# Designing an antibody Fv against a Rickettsia felis TPR repeat family protein

The target was a TPR repeat family protein from Rickettsia felis.

Target sequence: MIKYLRFLFAAFLSIIAPISKAEINSNTVSYIDYVDEANKLYKSGQYSLALEAVNKAIHLDSDNSLLYNLKGIILCRSDHANLGLEAFNKAIELNPNDLSFYSNKGMALAQLGKYDLALEVINKALELDPKNSDAQRVKRLLIQKLGN

Starting Fv, numbered sequentially along each chain: VH: DVQLQESGPSLVKPSQTLSLTCSVTGDSMILGGWSWIRKFPGNRLEYMGYVDYRGKPYYNPSLKSRISITRDTSKNQYYLDLNSVTTEDTATYYCANRALSYWGQGTLVTVSA VL: DIVLTQSPATLSVTPGNSVSLSCRASQSVNDFLHWYQQKSHESPRLLIKFANRLESGIPSRFSGSGSGTDFTLSINSVETEDFGMYFCQQRKSEPLTFGGGTKLEIK

Predicted complex (target, then binder):
Amino acid sequence: MIKYLRFLFAAFLSIIAPISKAEINSNTVSYIDYVDEANKLYKSGQYSLALEAVNKAIHLDSDNSLLYNLKGIILCRSDHANLGLEAFNKAIELNPNDLSFYSNKGMALAQLGKYDLALEVINKALELDPKNSDAQRVKRLLIQKLGN
Amino acid sequence: DVQLQESGPSLVKPSQTLSLTCSVTGDSMILGGWSWIRKFPGNRLEYMGYVDYRGKPYYNPSLKSRISITRDTSKNQYYLDLNSVTTEDTATYYCANRALSYWGQGTLVTVSA
Amino acid sequence: DIVLTQSPATLSVTPGNSVSLSCRASQSVNDFLHWYQQKSHESPRLLIKFANRLESGIPSRFSGSGSGTDFTLSINSVETEDFGMYFCQQRKSEPLTFGGGTKLEIK
Repeated sequence: MIKYLRFLFAAFLSIIAPISKAEINSNTVSYIDYVDEANKLYKSGQYSLALEAVNKAIHLDSDNSLLYNLKGIILCRSDHANLGLEAFNKAIELNPNDLSFYSNKGMALAQLGKYDLALEVINKALELDPKNSDAQRVKRLLIQKLGN
Repeated sequence: DVQLQESGPSLVKPSQTLSLTCSVTGDSMILGGWSWIRKFPGNRLEYMGYVDYRGKPYYNPSLKSRISITRDTSKNQYYLDLNSVTTEDTATYYCANRALSYWGQGTLVTVSA
Repeated sequence: DIVLTQSPATLSVTPGNSVSLSCRASQSVNDFLHWYQQKSHESPRLLIKFANRLESGIPSRFSGSGSGTDFTLSINSVETEDFGMYFCQQRKSEPLTFGGGTKLEIK
């Protein structure tokens, strides 16, 4: 059926282009090692190299929302909040129920000076989980910025 | 820094369940998941399995019917349960991140009557 | 399962000399082969990722080479703290498997 047809198609691709497909197989295993590398480079402030590593992880597991969230974090810390916002939007597209993505998007919008939009996103996260401490912390900071 | 610490009994009787806890501390991102590895007498290492960021486990087929790896994210802990142990399960047990770049100190578990 | 065969099982070396440790896979693992060190009474430590990439914090006297089925860990000018066990591990496909190890000891 569908799984059987996909198996035959994958085997056919291995025959025609075995090296490139074989080198990328088992996406879930290899991406972890690049994620670990990206995190260590990020913690040491080597953001350009961290971004390179997270992009390699995304290449291996392109539907993993957490990789785009990590990419967004790296971009925001390297003063590329516009690109970080795009990465967080992709993470939300892939998993709209992970509340940390909304908190991070709110932080990116705040970094861009868009405090009213950031508050809107954070309130969305709090509608889904009112007790989320990260979202509550971000909301408090935004209210202070908007002029109490 | 990420730090991992195993805890649990050092002696388990045959046919019982070996249960270990791994506690994770420090600044870490829970992106990949958590693994258990064991080292037998004679220095043979075995990758036992992992639990990923979604809570989905993978188990080495050699252990599939006996092993369970679970987590409690509110406590930053993950757990190993190995059922129906024999003396052949005597080993040093390590917890680690899935990339195996951070390891606990290891705990020796002896299975003996 | 992918079997990794390490040789030699034991390697005796005088500090200051250089050594090479072999790891052979039963089938291609491309470059998805990592190296670990384990000293007495310590946990394993990641040394080399992806056959030839030095892990952060590992001395530059360690290096790795190879691809496919044949891999080498090299230690230039062995130091006294380098004695212990060395393991290769393939990470291409599950279950992840380790080699049997090479013991590096003082001559």

All structures, and the direction of every change in binding, were computational predictions that no measurement confirmed.

## Trial 1: light-chain F32K and F50W

The starting design served as the first reference. Light-chain Phe32, which rested on target Ser30, became lysine, and light-chain Phe50, which lay against target Asp33 and Tyr34, became tryptophan.

Predicted affinity was about the same, and the reference stayed. In a shifted pose, Trp50 also reached target Glu37, but Lys32 only grazed Ser30 and light-chain His34 left Asp33. A gain and a loss may have cancelled.

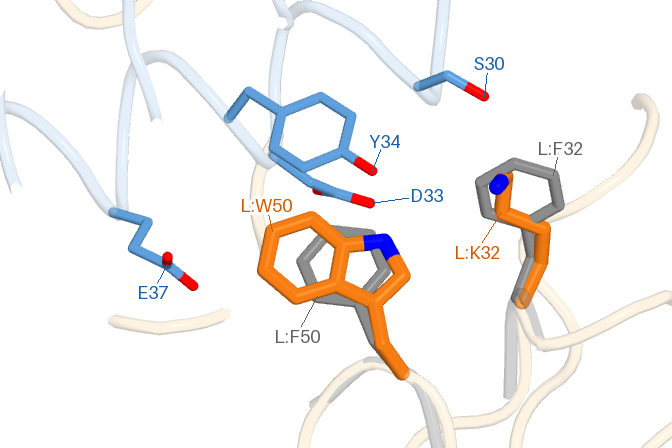
Light-chain F32K and F50W near target Ser30, Asp33, Tyr34 and Glu37, with old side chains gray, new ones orange and target residues blue. Throughout, dashed lines are the polar contacts of just the one model drawn; the text counts only contacts that most of the models share.

## Trial 2: heavy-chain I30D

Aspartate replaced heavy-chain Ile30, a CDR-H1 residue with no lasting target contact.

Predicted affinity hardly moved, and the replacement was dropped. Asp30 found no partner either, which probably explains why exchanging a hydrophobic group for a charge mattered so little.

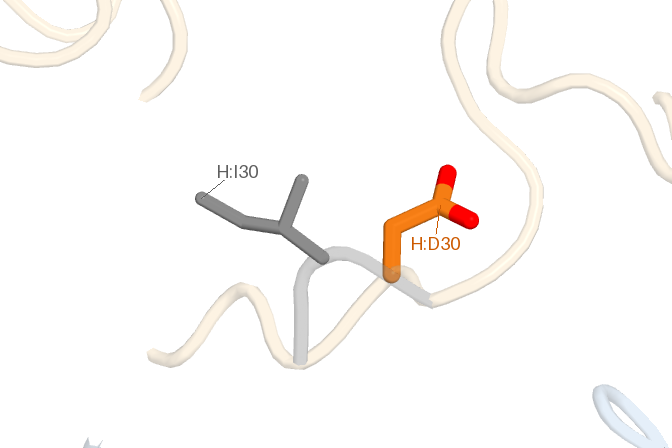
Heavy-chain I30D, with no target residue close enough to draw.

## Trial 3: heavy-chain R98K and light-chain S93R

Heavy-chain Arg98 in CDR-H3 leaned on target Ile32, while light-chain Ser93 in CDR-L3 had no regular partner. They became lysine and arginine, respectively.

Predicted affinity fell. Lys98 touched target Val29 and Ile32, and Arg93 brushed target Ser26, but the pose moved and heavy-chain Asn97 lost its hydrogen bond to target Asp36. That loss may have been the cost, though neither replacement was tested alone.

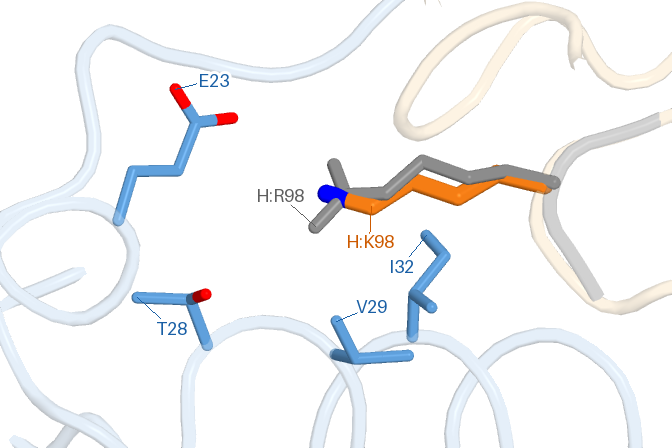
Heavy-chain R98K beside target Glu23, Thr28, Val29 and Ile32.

## Trial 4: heavy-chain Y102H and light-chain F32N

Histidine replaced heavy-chain Tyr102, which lay against target Lys40, and asparagine replaced light-chain Phe32 at target Ser30.

Predicted affinity decreased sharply. Asn32 kept the Ser30 contact and hydrogen-bonded to target Tyr34, but His102 had no stable contact. As the pose shifted, heavy-chain Tyr53 left target Leu66 and heavy-chain Asn97 lost its bond to target Asp36. The new hydrogen bond apparently could not repay these losses.

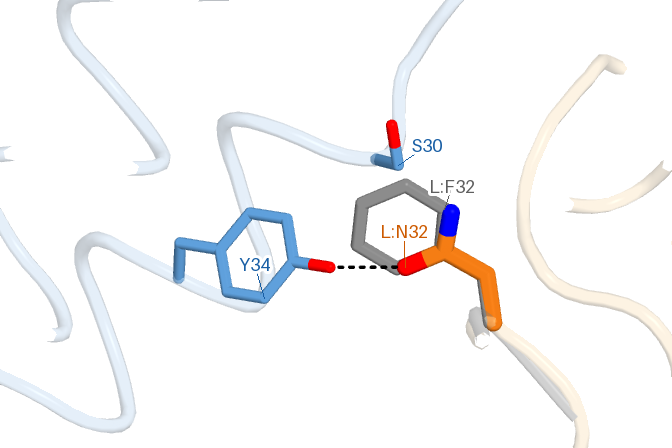
Light-chain F32N with target Ser30 and Tyr34.

## Trial 5: light-chain F50W

Light-chain Phe50, the CDR-L2 residue on target Asp33 and Tyr34, was changed to tryptophan alone.

Predicted affinity rose, and this design became the reference. Trp50 covered target Asp33, Tyr34 and Glu37, although the pose moved and heavy-chain Leu31 left target Val35. The larger indole ring probably offered this helix more packing surface. In hindsight, F32K appeared to have offset that benefit in trial 1.

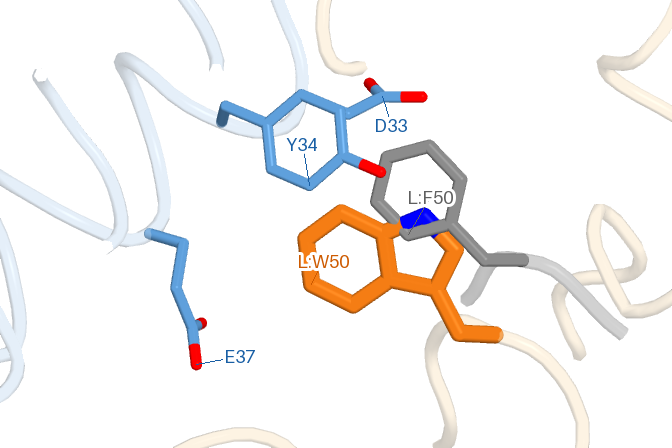
Light-chain F50W against target Asp33, Tyr34 and Glu37.

## Trial 6: light-chain F32Y and E94N

In the new reference, neither light-chain Phe32 nor light-chain Glu94 touched the target consistently. They became tyrosine and asparagine.

The pair was expected to enhance affinity and was carried forward. In an adjusted pose, Tyr32 settled against target Val29, while Asn94 stayed unengaged. The aromatic contact may have helped, as may removing a negative charge near an acidic target surface; the trial did not separate them.

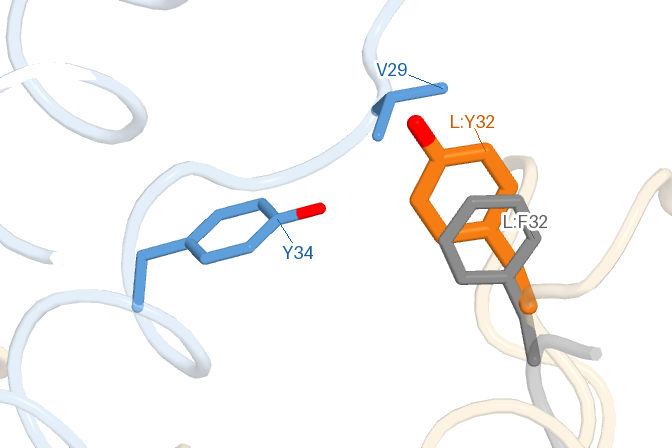
Light-chain F32Y near target Val29 and Tyr34.

## Trial 7: heavy-chain A99P and light-chain W50F

Heavy-chain Ala99, against target Asp36, became proline. Light-chain Trp50, spanning target Asp33, Tyr34 and Glu37, returned to phenylalanine.

The variant scored below the reference in predicted affinity. Pro99 added target Ile32 and Phe50 kept the tryptophan's partners, but heavy-chain Leu31 lost its contact with target Leu66. The smaller ring, the constrained proline backbone or both could have been responsible.

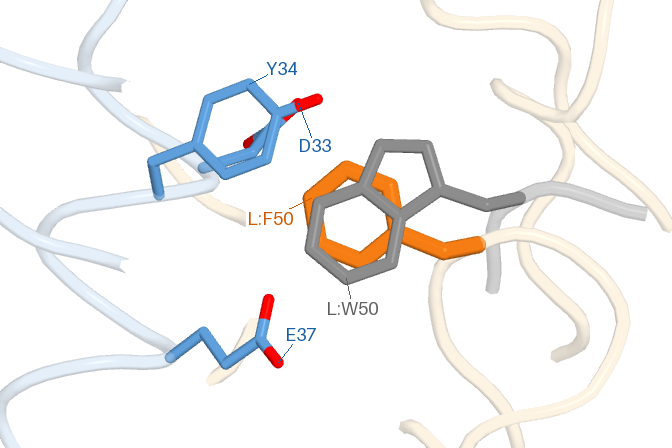
Light-chain W50F beside target Asp33, Tyr34 and Glu37.

## Trial 8: heavy-chain L31G and light-chain W50F

Glycine replaced heavy-chain Leu31, which in this reference sat on target Val35 and Leu66. Light-chain Trp50, on target Asp33, Tyr34 and Glu37, again became phenylalanine.

Predicted affinity fell steeply, and no reliable pose emerged from which to read contacts. Removing the leucine side chain and shrinking the ring plausibly weakened packing by both chains at once.

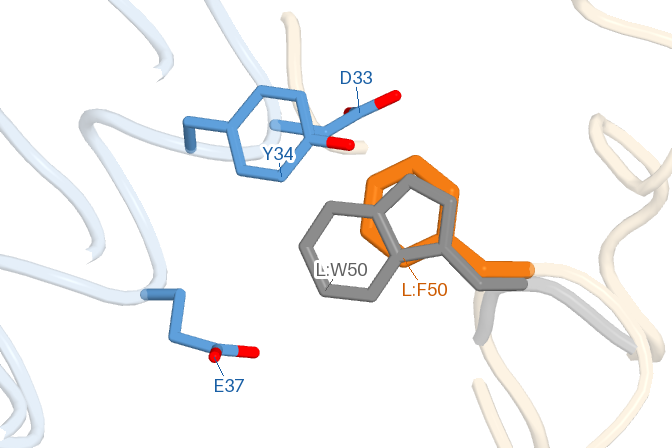
Light-chain W50F overlaid on the reference pose, with target Asp33, Tyr34 and Glu37.

## Trial 9: heavy-chain R98N and light-chain K92Y

Heavy-chain Arg98, now hydrogen-bonded to target Ser30 as well as touching Ile32, became asparagine. Light-chain Lys92, which skimmed target Thr28 and Val29, became tyrosine.

These replacements were expected to reduce affinity. Asn98 kept Ile32 but not the Ser30 bond, perhaps being too short, and Tyr92 merely brushed target Asn27. In the altered pose, light-chain Leu96 took over the Val29 contact from light-chain Tyr32.

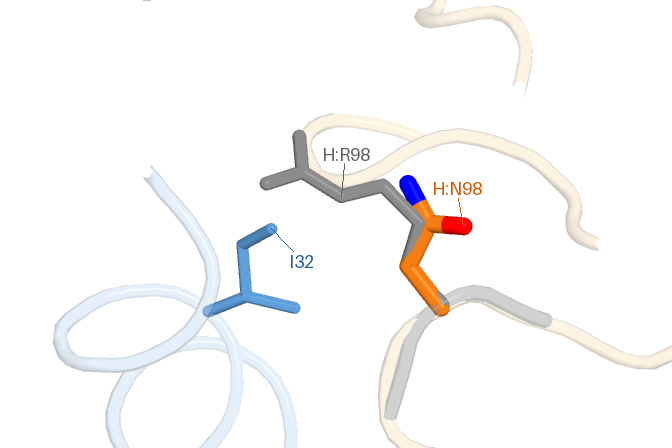
Heavy-chain R98N next to target Ile32.

## Trial 10: heavy-chain D27N and R98L

Asparagine replaced heavy-chain Asp27, which formed a salt bridge with target Lys43. Leucine replaced heavy-chain Arg98 at target Ser30 and Ile32.

Predicted affinity decreased. Asn27 only grazed target Ser14 and Lys43, Leu98 retained just Ile32, and the shifted pose took light-chain Tyr32 off target Val29. Each replacement removed a polar interaction, so either might have contributed.

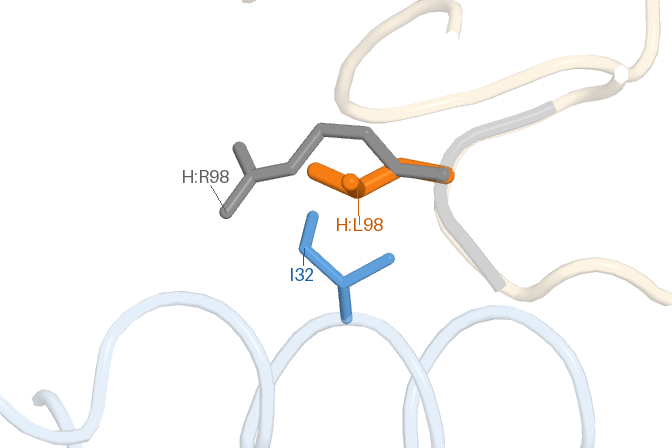
Heavy-chain R98L next to target Ile32.

## Trial 11: heavy-chain L31V and light-chain Y32R

Heavy-chain Leu31, on target Val35 and Leu66, became valine, and light-chain Tyr32, on target Val29, became arginine.

Predicted affinity was essentially level, so the reference stood. Val31 kept the leucine's partners and added target Leu67, whereas Arg32 lightly touched target Ser30 and Tyr34. The pose rearranged: heavy-chain Arg98 traded its bond to Ser30 for one to the target Thr28 backbone, light-chain Arg91 and Lys92 gained contacts, and light-chain His34 left target Asp33. These exchanges seemed to balance.

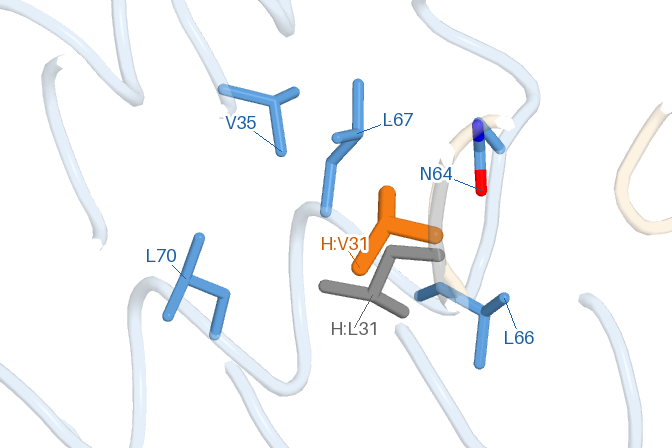
Heavy-chain L31V among target Val35, Asn64, Leu66, Leu67 and Leu70.

## Trial 12: light-chain W50R and K92H

Arginine replaced light-chain Trp50 over target Asp33, Tyr34 and Glu37. Histidine replaced light-chain Lys92, in slight contact with target Thr28 and Val29.

A large fall in predicted affinity followed, and the binder could not be placed with confidence. Arginine might seem suited to acidic neighbours, but the result suggested that charge could not substitute for a broad aromatic face. K92H may also have contributed.

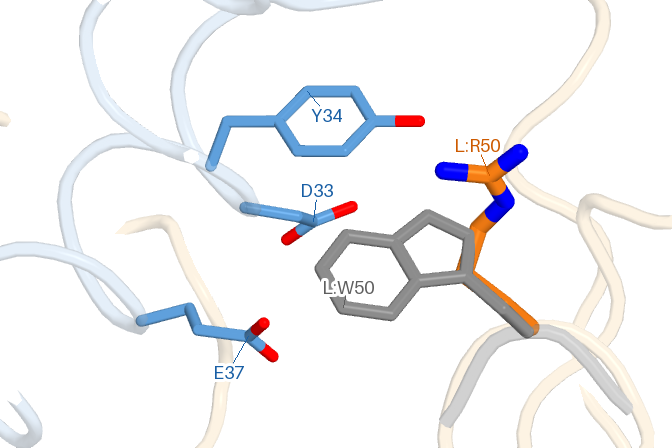
Light-chain W50R overlaid on the reference pose, with target Asp33, Tyr34 and Glu37.

## Trial 13: light-chain H34A

Light-chain His34 in CDR-L1, which rested against target Asp33, was trimmed to alanine.

This lone replacement was expected to reduce affinity. Ala34 had no consistent target contact, and the pose moved. Heavy-chain Arg98 lost its bond to target Ser30, while light-chain Tyr32 slid from target Val29 to Ser30. The histidine probably helped seat the target for neighbouring residues.

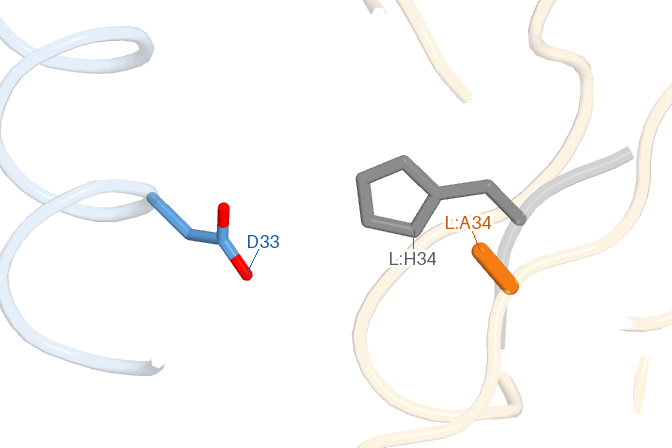
Light-chain H34A facing target Asp33.

## Trial 14: heavy-chain M29N and I30P

In CDR-H1, heavy-chain Met29 lay against target Asn39, and heavy-chain Ile30 still lacked a partner. They became asparagine and proline.

Predicted affinity increased, making this the reference. Asn29 hydrogen-bonded to Asn39, Pro30 met target Ala17, and heavy-chain Leu31 extended to target Leu67. An amide likely suited the polar Asn39 better than methionine did, and proline may have steadied the loop, but their separate effects were unknown.

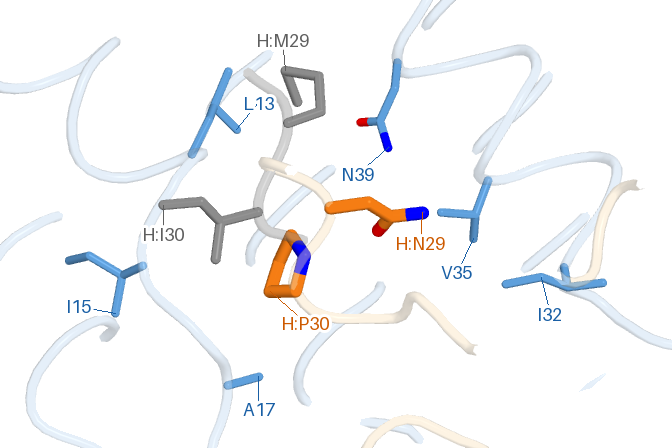
Heavy-chain M29N and I30P with nearby target residues, including Ala17, Val35 and Asn39.

## Trial 15: heavy-chain P30S and light-chain W50E

Serine replaced heavy-chain Pro30 at target Ala17, and glutamate replaced light-chain Trp50 at target Asp33, Tyr34 and Glu37.

The design scored far below the reference in predicted affinity and yielded no trustworthy pose. Glutamate would remove the aromatic surface and bring negative charge to an acidic patch, a likely penalty, although losing the proline may have added to it.

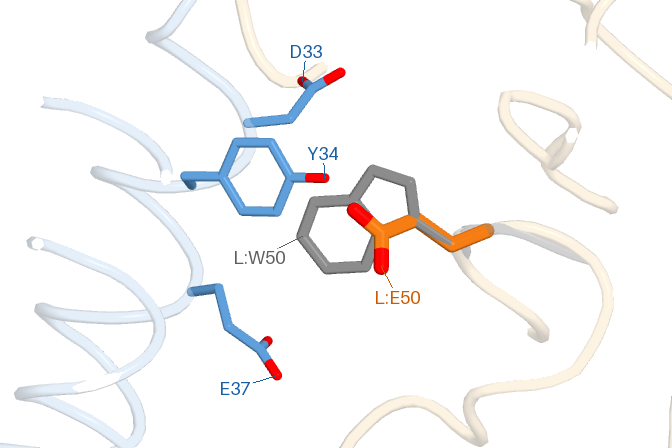
Light-chain W50E overlaid on the reference pose, with target Asp33, Tyr34 and Glu37.

## Trial 16: light-chain W50F

Light-chain Trp50, still covering target Asp33, Tyr34 and Glu37, became phenylalanine with no accompanying replacement.

Predicted affinity fell, so tryptophan stayed. Phe50 held Asp33 and Tyr34 but not Glu37, and heavy-chain Leu31 lost target Leu67. This mirrored trial 5 and again pointed to the value of the larger ring.

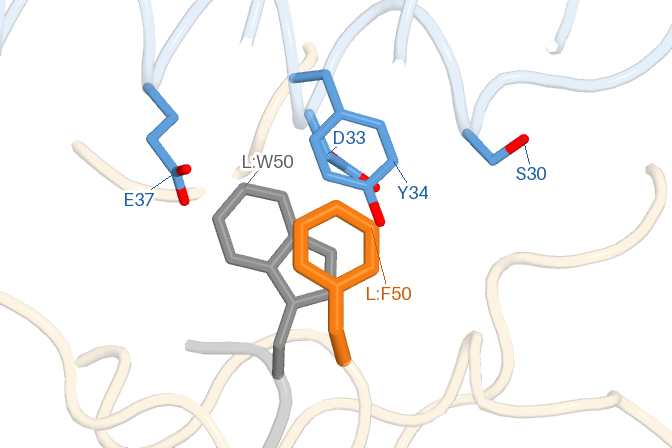
Light-chain W50F with target Ser30, Asp33, Tyr34 and Glu37.

## The final design

The best design came from trial 14. It carried heavy-chain M29N and I30P with light-chain F32Y, F50W and E94N. Its predicted affinity was far above that of the start, and its interface was modelled with confidence.

Final sequence: VH: DVQLQESGPSLVKPSQTLSLTCSVTGDSNPLGGWSWIRKFPGNRLEYMGYVDYRGKPYYNPSLKSRISITRDTSKNQYYLDLNSVTTEDTATYYCANRALSYWGQGTLVTVSA VL: DIVLTQSPATLSVTPGNSVSLSCRASQSVNDYLHWYQQKSHESPRLLIKWANRLESGIPSRFSGSGSGTDFTLSINSVETEDFGMYFCQQRKSNPLTFGGGTKLEIK

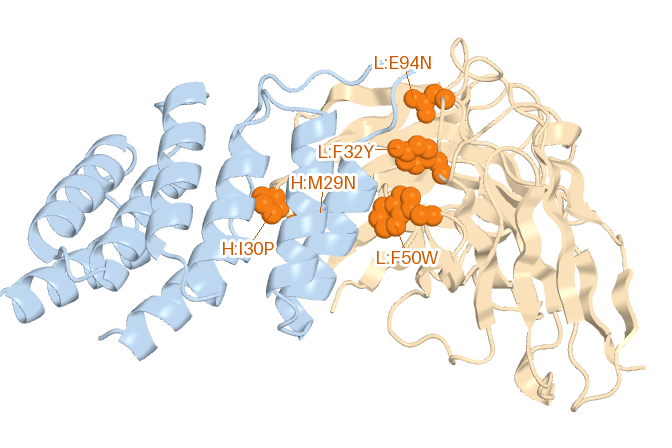
The final complex, with the target pale blue, the binder pale orange and side chains that differ from the start as orange spheres.

## What the predictions favored

The clearest preference was for tryptophan at light-chain position 50, across target Asp33, Tyr34 and Glu37. Around it, light-chain His34 rested on Asp33, light-chain Arg91 formed a salt bridge with Asp33, and light-chain Lys49 and Arg53 paired with Glu37. Light-chain Tyr32, favored together with E94N, covered target Val29.

On the heavy chain, the predictions favored an aliphatic residue at position 31 for target Val35, Leu66 and Leu67, preceded by asparagine and proline for target Asn39 and Ala17. Heavy-chain Arg98 combined a hydrogen bond to target Ser30 with packing against Ile32. Heavy-chain Asn97, Ala99, Ser101 and Tyr102 together held target Asp36 and Lys40.

The predictions argued directly against shrinking light-chain Trp50 or His34. With less certainty, because the replacements came in pairs, they also argued against either charge at light-chain position 50, glycine at heavy-chain position 31, and replacing heavy-chain Arg98 or Tyr102.